Client: The target is Activator of Hsp90 ATPase homologue 1/2-like C-terminal domain-containing protein.

Target sequence: MTFDPTGSESQITLTRTIAAPVEDVFAAWTDPALLEQWQADEVETEPFEGGEYRYFMAGDAEDPTDLVVTGRYIEFVENERLVMSWVASVVGDDDGNAEDGEGQIFVLEIDFREVAGGGTSITIVERGLAHADAESRIFSIEAWSQAIEHLAELME

Starting nanobody, numbered sequentially: QVQLQESGGGLVQAGGSLRLSCAASGNFSRSRVTGWYRQAPGKERELVAGILSDDSTLYADSVKGRFTISRDNAKNTVYLQMNSLKPEDTAVYYCAVFMIRGPSPNIYTEYWGQGTQVTVSS

Computed backbone of the complex, before any changes:
Amino acid sequence: MTFDPTGSESQITLTRTIAAPVEDVFAAWTDPALLEQWQADEVETEPFEGGEYRYFMAGDAEDPTDLVVTGRYIEFVENERLVMSWVASVVGDDDGNAEDGEGQIFVLEIDFREVAGGGTSITIVERGLAHADAESRIFSIEAWSQAIEHLAELME
Amino acid sequence: QVQLQESGGGLVQAGGSLRLSCAASGNFSRSRVTGWYRQAPGKERELVAGILSDDSTLYADSVKGRFTISRDNAKNTVYLQMNSLKPEDTAVYYCAVFMIRGPSPNIYTEYWGQGTQVTVSS
């Protein structure tokens, strides 16, 4: 990964090939039962364009803070593309436990493409004003890279 | 809880080299980024170099080609090799670890070392 201070400002891009059919990979982003295996502890989705979704992540001994992610499917093209708005919030105190960026809005664009051999290439673009800051981009790349590794483990 | 201890700072002539070490102790149960930061007097703290959990690395433009971040997992230690040092590199250098919560880039737990002074004389 490299910084691009002059290029696609306020975004990050990741690409991963997963050895699974596109229908299965796409379902892992929209089906609550699958999402609960790699993304969050509890998930609710309305899996259609304009639908809302919510993820809940419970705290643990290392960080007791509960988190909620909420958003909406802005684009929903079965087995081809998702565009999702999302906001992460700390449950409880309105002053949040993380500095800056709590309540920041991101737009996640995911393209799904079948590849030779029956696998799926996904391209993830995450946009947001916070990504003008290089630390925000680095942290998102770390977070998504780990999440996508878990997704690949689940699918393969 | 994570504890971080920097070492390796000191006084060096311009053009010289130093190697900073950041030894981590405690429990790591999550995805994390380790970074070296620096702060000169009267300036804001700035990211110098970072290393992600997959060992990919990132550098500030001002240090590319001169500084190298690396990790020794057996020793739970991250290093910053600083070559071709300039007086402008004079600062307190801090090690930081950021433990990221899920896919959210802005919700994380951060741990910082106490800092180590680097002074580059002309």

Consultant: Every structure and binding outcome here is a computed prediction, with no measurement behind it.

Client: Is I100R/G102M likely to hurt the interaction?

Consultant: Yes, it is predicted to hurt badly. In CDR3, Ile100 rests against the target's Phe139 and Ala143, whereas arginine keeps only Ala143. Met102 reaches the target's Tyr55, Met57, Leu67 and Val69, but that may not repay the lost hydrophobic contact. The starting design remains our template.

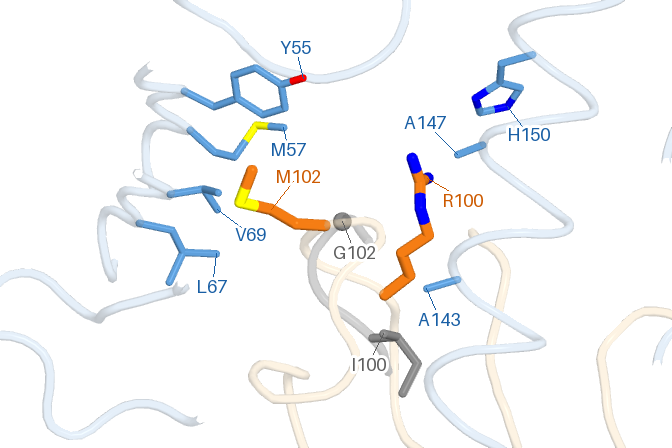
I100R/G102M near target Met57, Leu67 and Ala143, with old side chains gray, new ones orange and target residues blue. Only one of the repeated predictions is pictured each time, with dashes for its possible hydrogen bonds; the text counts only contacts that most of the models share.

Client: Can I order T57S/L58G/R101K without losing binding?

Consultant: Yes, predicted binding holds steady, so the template stays. Lys101 preserves arginine's salt bridge to target Asp63 and hydrogen bond to the Thr65 backbone. In CDR2, Gly58 gives up target Ile138, while Ser57 gains a backbone hydrogen bond to target Met1, perhaps compensating.

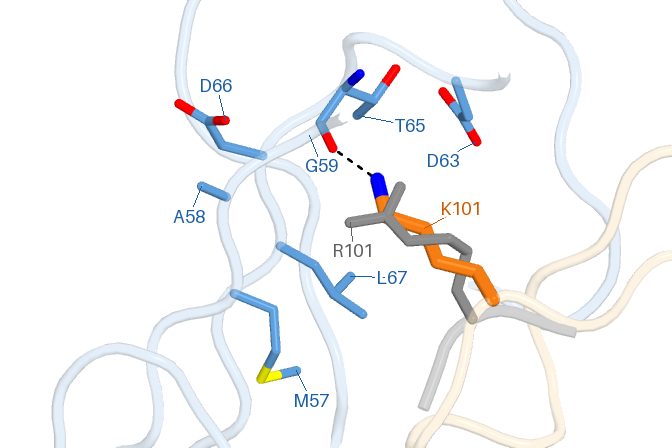
R101K beside target Asp63, Thr65 and Leu67.

Client: Does binding survive S31Y/L52K/N106L intact?

Consultant: No, it weakens sharply in the model. Lys52 forms a salt bridge with target Glu142 but abandons leucine's hydrophobic partners, Ile138 and Ile141. Tyr31 loses Glu142, and Leu106 settles against target Trp86, Phe106 and Glu126. The nanobody shifts, and its Arg32 loses a backbone hydrogen bond to Glu142, so blame is hard to assign.

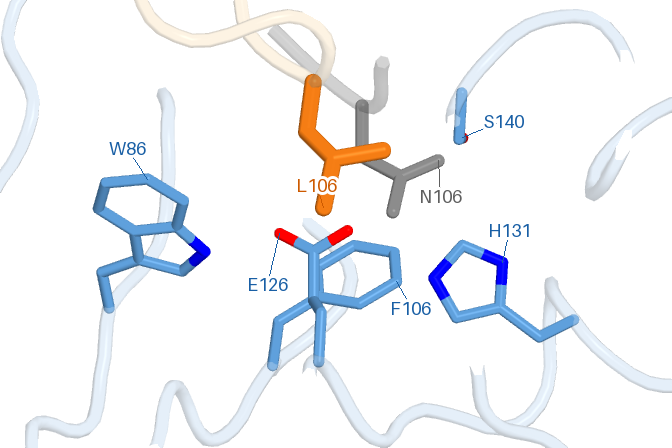
N106L near target Trp86, Phe106 and Glu126, with the old binder overlaid on the new pose.

Client: Could S31D/S56F/R101S harm the interaction?

Consultant: Yes, the expected loss is large. Asp31 puts a negative charge beside target Glu142, and Ser101 surrenders the salt bridge to target Asp63. Both plausibly suit this acidic surface poorly. Phe56 finds target Ile141, but the nanobody again moves.

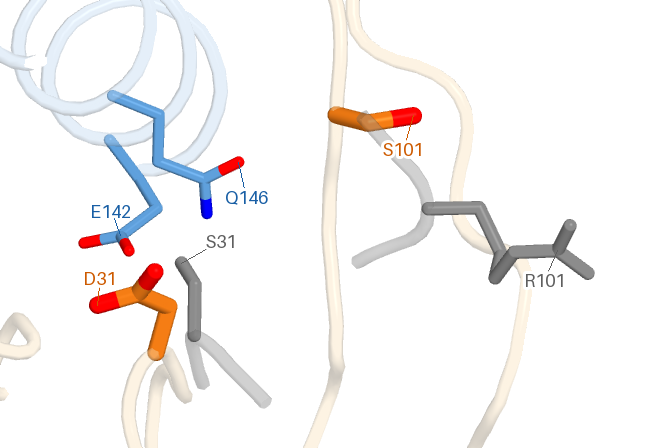
R101S and S31D, with target Glu142 and Gln146 and the old binder overlaid on the new pose.

Client: Is P105G/N106S safe to order?

Consultant: Yes, predicted binding improves, and this mutant becomes the template. Ser106 sits against target Phe106, which asparagine only grazes. Gly105, however, sheds most of proline's contacts, including target Trp86 and His131. The contacts don't explain the gain, though glycine may let CDR3 adopt an easier shape.

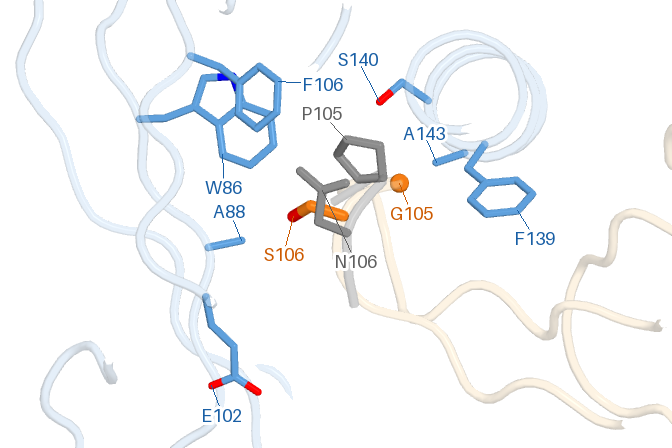
P105G/N106S among target Trp86, Phe106 and Phe139.

Client: Does binding come through R30K/R32P intact?

Consultant: No, the prediction is much weaker. In CDR1, Lys30 keeps the salt bridge to target Asp60 but loses the one to Glu62. Proline has no backbone NH to donate, which may explain why position 32 loses its hydrogen bond to target Glu142. The nanobody's neighboring Ser31 also lets go of Glu142 and Gln146.

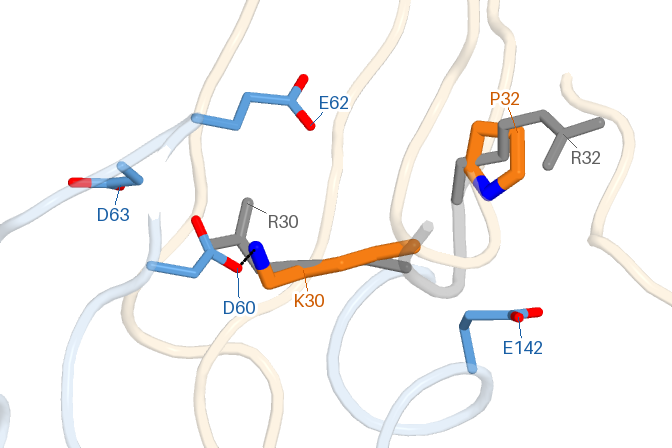
R30K/R32P near target Asp60, Glu62 and Glu142.

Client: Would V33I/G105A hurt the interaction?

Consultant: Yes, severely, by the prediction. Val33 fits against target Ile138, Phe139 and Glu142. The larger isoleucine loses Ile138, and the nanobody's Arg32 backbone bond to Glu142 goes too, suggesting a tight space. Ala105 gains contact with Phe139, but could also restrict the loop.

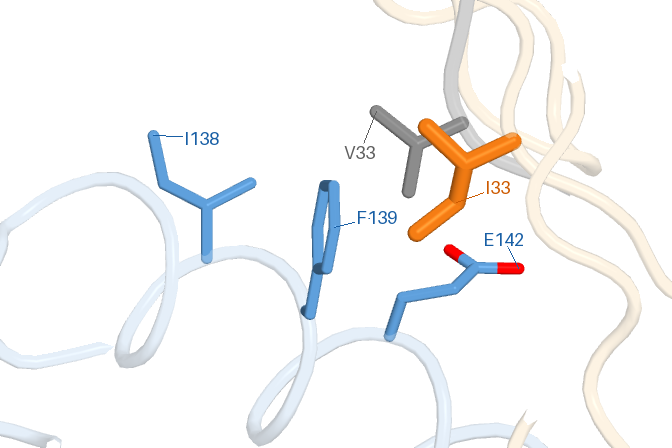
V33I against target Ile138, Phe139 and Glu142.

Client: Can I order R32N/L58Y without worrying about binding?

Consultant: Yes, modelled binding improves, making this the new template. Asn32 keeps the backbone bond to target Glu142, so that bond doesn't need arginine. Tyr58 retains target Ile138 and extends to Ala134, while the nanobody's Leu52 regains target Ile141. Broader coverage of this helix is a plausible reason, though neither change is seen alone.

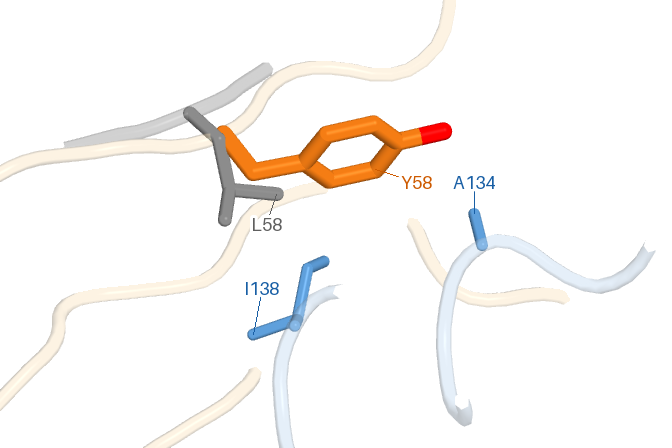
L58Y beside target Ala134 and Ile138.

Client: Does binding withstand N27M/N32Y/G105D?

Consultant: No, it is predicted to weaken. Met27 cannot reproduce asparagine's hydrogen bond to target Glu62, and Tyr32 loses the backbone bond to target Glu142. Asp105 brings a charge near the target's Phe106 and Phe139 rings without gaining a firm contact.

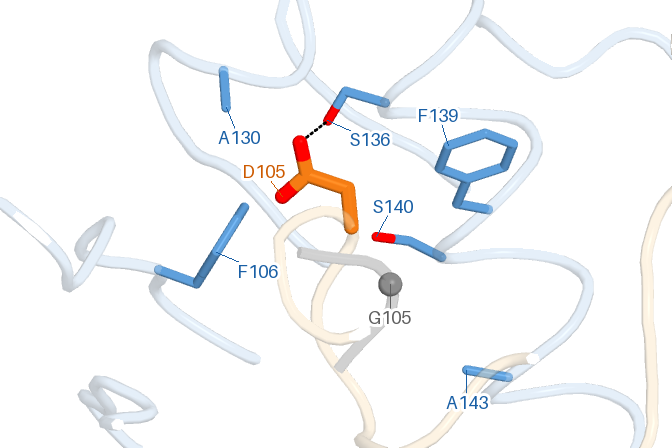
G105D near target Phe106, Phe139 and Ser140.

Client: Is N27R/S53H/Y58I likely to do harm?

Consultant: Yes, computed binding falls. His53 keeps serine's hydrogen bonds to target Glu142 and adds contact with Ser145 and Gln146. However, Arg27 touches target Glu62 without hydrogen bonding, and Ile58 gives up target Ala134. Those losses may outweigh the addition.

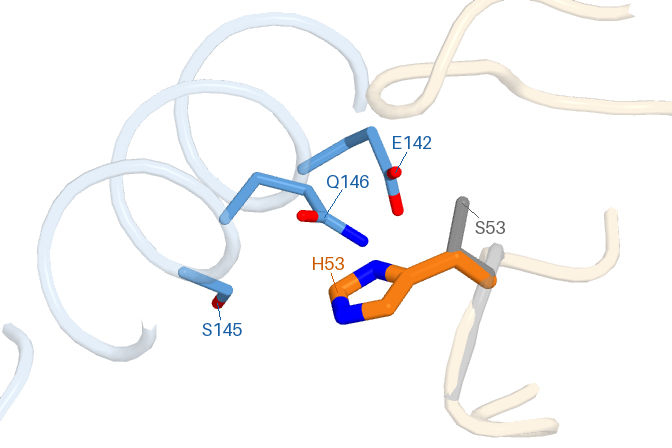
S53H beside target Glu142, Ser145 and Gln146.

Client: Could I order I100P/G102P and keep binding?

Consultant: Yes, binding is expected to stay level, and we keep the template. Pro100 retains target Phe139 and Ala143 and adds Glu142, while Pro102 meets target Gln146. Unlike the earlier arginine, proline preserves the nonpolar contact with Phe139, which may be why it is tolerated.

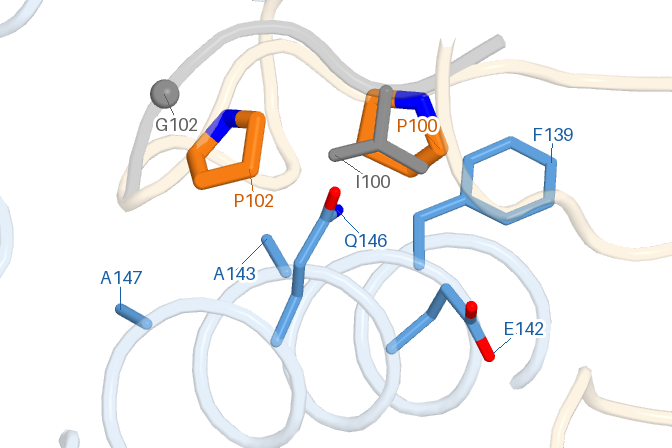
I100P/G102P along target Phe139, Ala143 and Gln146.

Client: Does binding survive N27P/P103T?

Consultant: Yes, intact but no stronger in the model, so neither change carries forward. Pro27 loses target Glu62. Thr103 hydrogen bonds to target Gln39 and nestles against Trp86, Trp144 and Ala147, where proline is only loosely engaged. The effects may cancel.

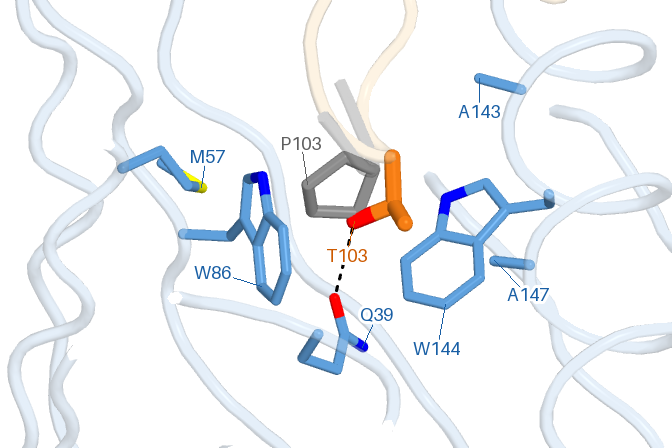
P103T among target Gln39, Trp86 and Trp144.

Client: Might S53N/F98R damage the interaction?

Consultant: Yes, predicted binding drops steeply. Arg98 still touches target Phe139 and gains a salt bridge to Glu135, but replaces an aromatic partner with a charged one. Asn53 loses serine's hydrogen bonds to target Glu142. The nanobody's Asn32 also releases Glu142, and its Asp54 ends up near that like charge. Disruption there probably contributes.

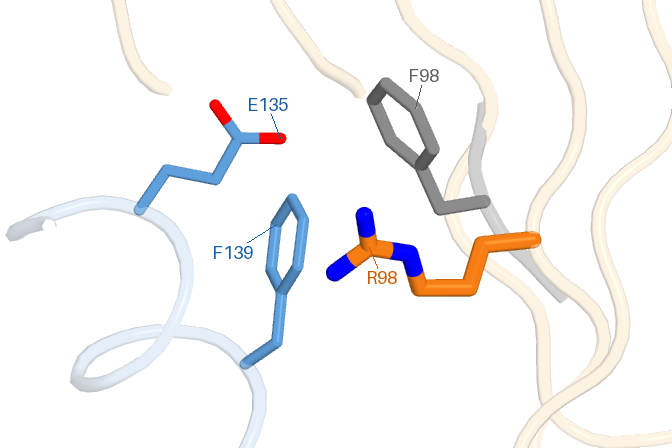
F98R beside target Glu135 and Phe139.

Client: Can I order G102P/P103G/S104V without sacrificing binding?

Consultant: Yes, the model expects stronger binding, and this becomes the template. Pro102 lies against target Met57, Gln146 and Ala147 and makes a backbone hydrogen bond to Gln39. Gly103 bonds through its backbone to target Trp86 and Ala143. Val104 trades serine's Trp86 contact for the target's hydrophobic Met57, Leu67 and Ala88. G102P brings no predicted gain when paired with I100P, so the benefit may need the whole turn reshaped.

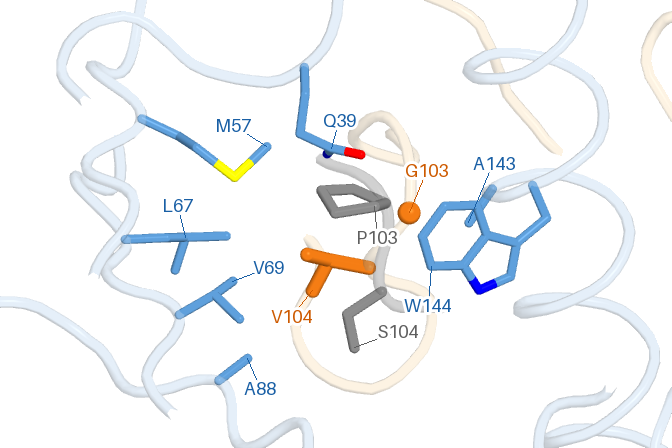
P103G and S104V among target Met57, Leu67, Ala88 and Ala143.

Client: Does binding stay intact with R30S/G103K?

Consultant: No, the predicted interaction weakens. Ser30 loses arginine's salt bridge to target Asp60 and its contacts with Glu62 and Asp63, and the nanobody's Ser29 releases Glu62. Lys103 gains contacts around target Gln39 and Trp144, although glycine's backbone bond to Trp86 disappears. The loosened hold on the acidic loop is a likely cause.

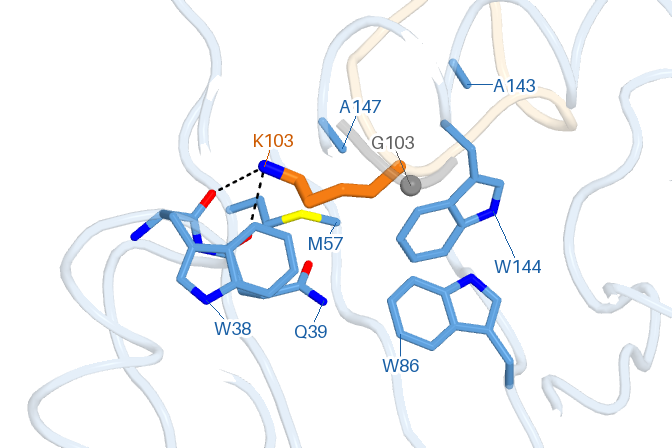
G103K among target Gln39, Trp86 and Trp144.

Client: Which design comes out best overall?

Consultant: The one combining P105G/N106S, R32N/L58Y and G102P/P103G/S104V. It is predicted to bind far better than the starting nanobody, and its modelled interface is confident.

Its sequence: QVQLQESGGGLVQAGGSLRLSCAASGNFSRSNVTGWYRQAPGKERELVAGILSDDSTYYADSVKGRFTISRDNAKNTVYLQMNSLKPEDTAVYYCAVFMIRPGVGSIYTEYWGQGTQVTVSS

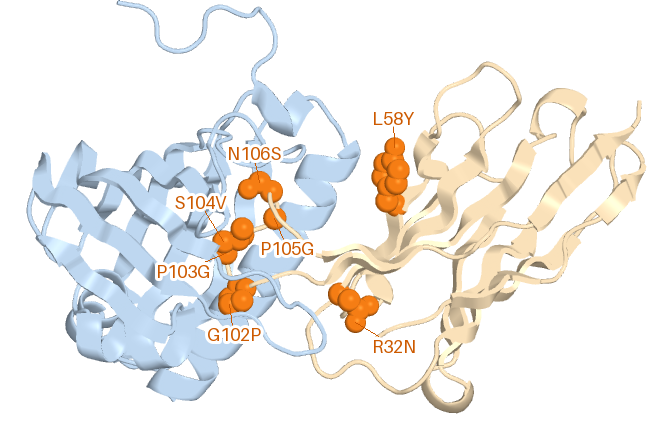
The final complex, with the target pale blue, the binder pale orange and side chains that differ from the start as orange spheres.

Client: What does this target want from a binder?

Consultant: The predictions favor nonpolar coverage of the target's helix around Ile138, Phe139 and Ala143, supplied by the nanobody's Val33, Leu52, Phe98 and Ile100, with Tyr58 extending to Ala134. The helix's polar residues take hydrogen bonds: nanobody Ser31 and Ser53 serve Glu142, and Tyr37 serves Glu135.

For the target's acidic loop from Asp60 to Asp63, they favor positive side chains at nanobody positions 30 and 101, with arginine at both, though lysine appears tolerable at 101. At the CDR3 tip they favor a compact turn, with Pro102 and Gly103 offering backbone hydrogen bonds, Val104 meeting the target's Met57 and Leu67, and small residues at 105 and 106.

They argue against charges at the nanobody's hydrophobic positions 52, 98 and 100, an acid near target Glu142, and extra bulk at nanobody position 33. Every mutant combines changes, so these preferences are inferences, and a new salt bridge or extra contact does not by itself ensure better predicted binding.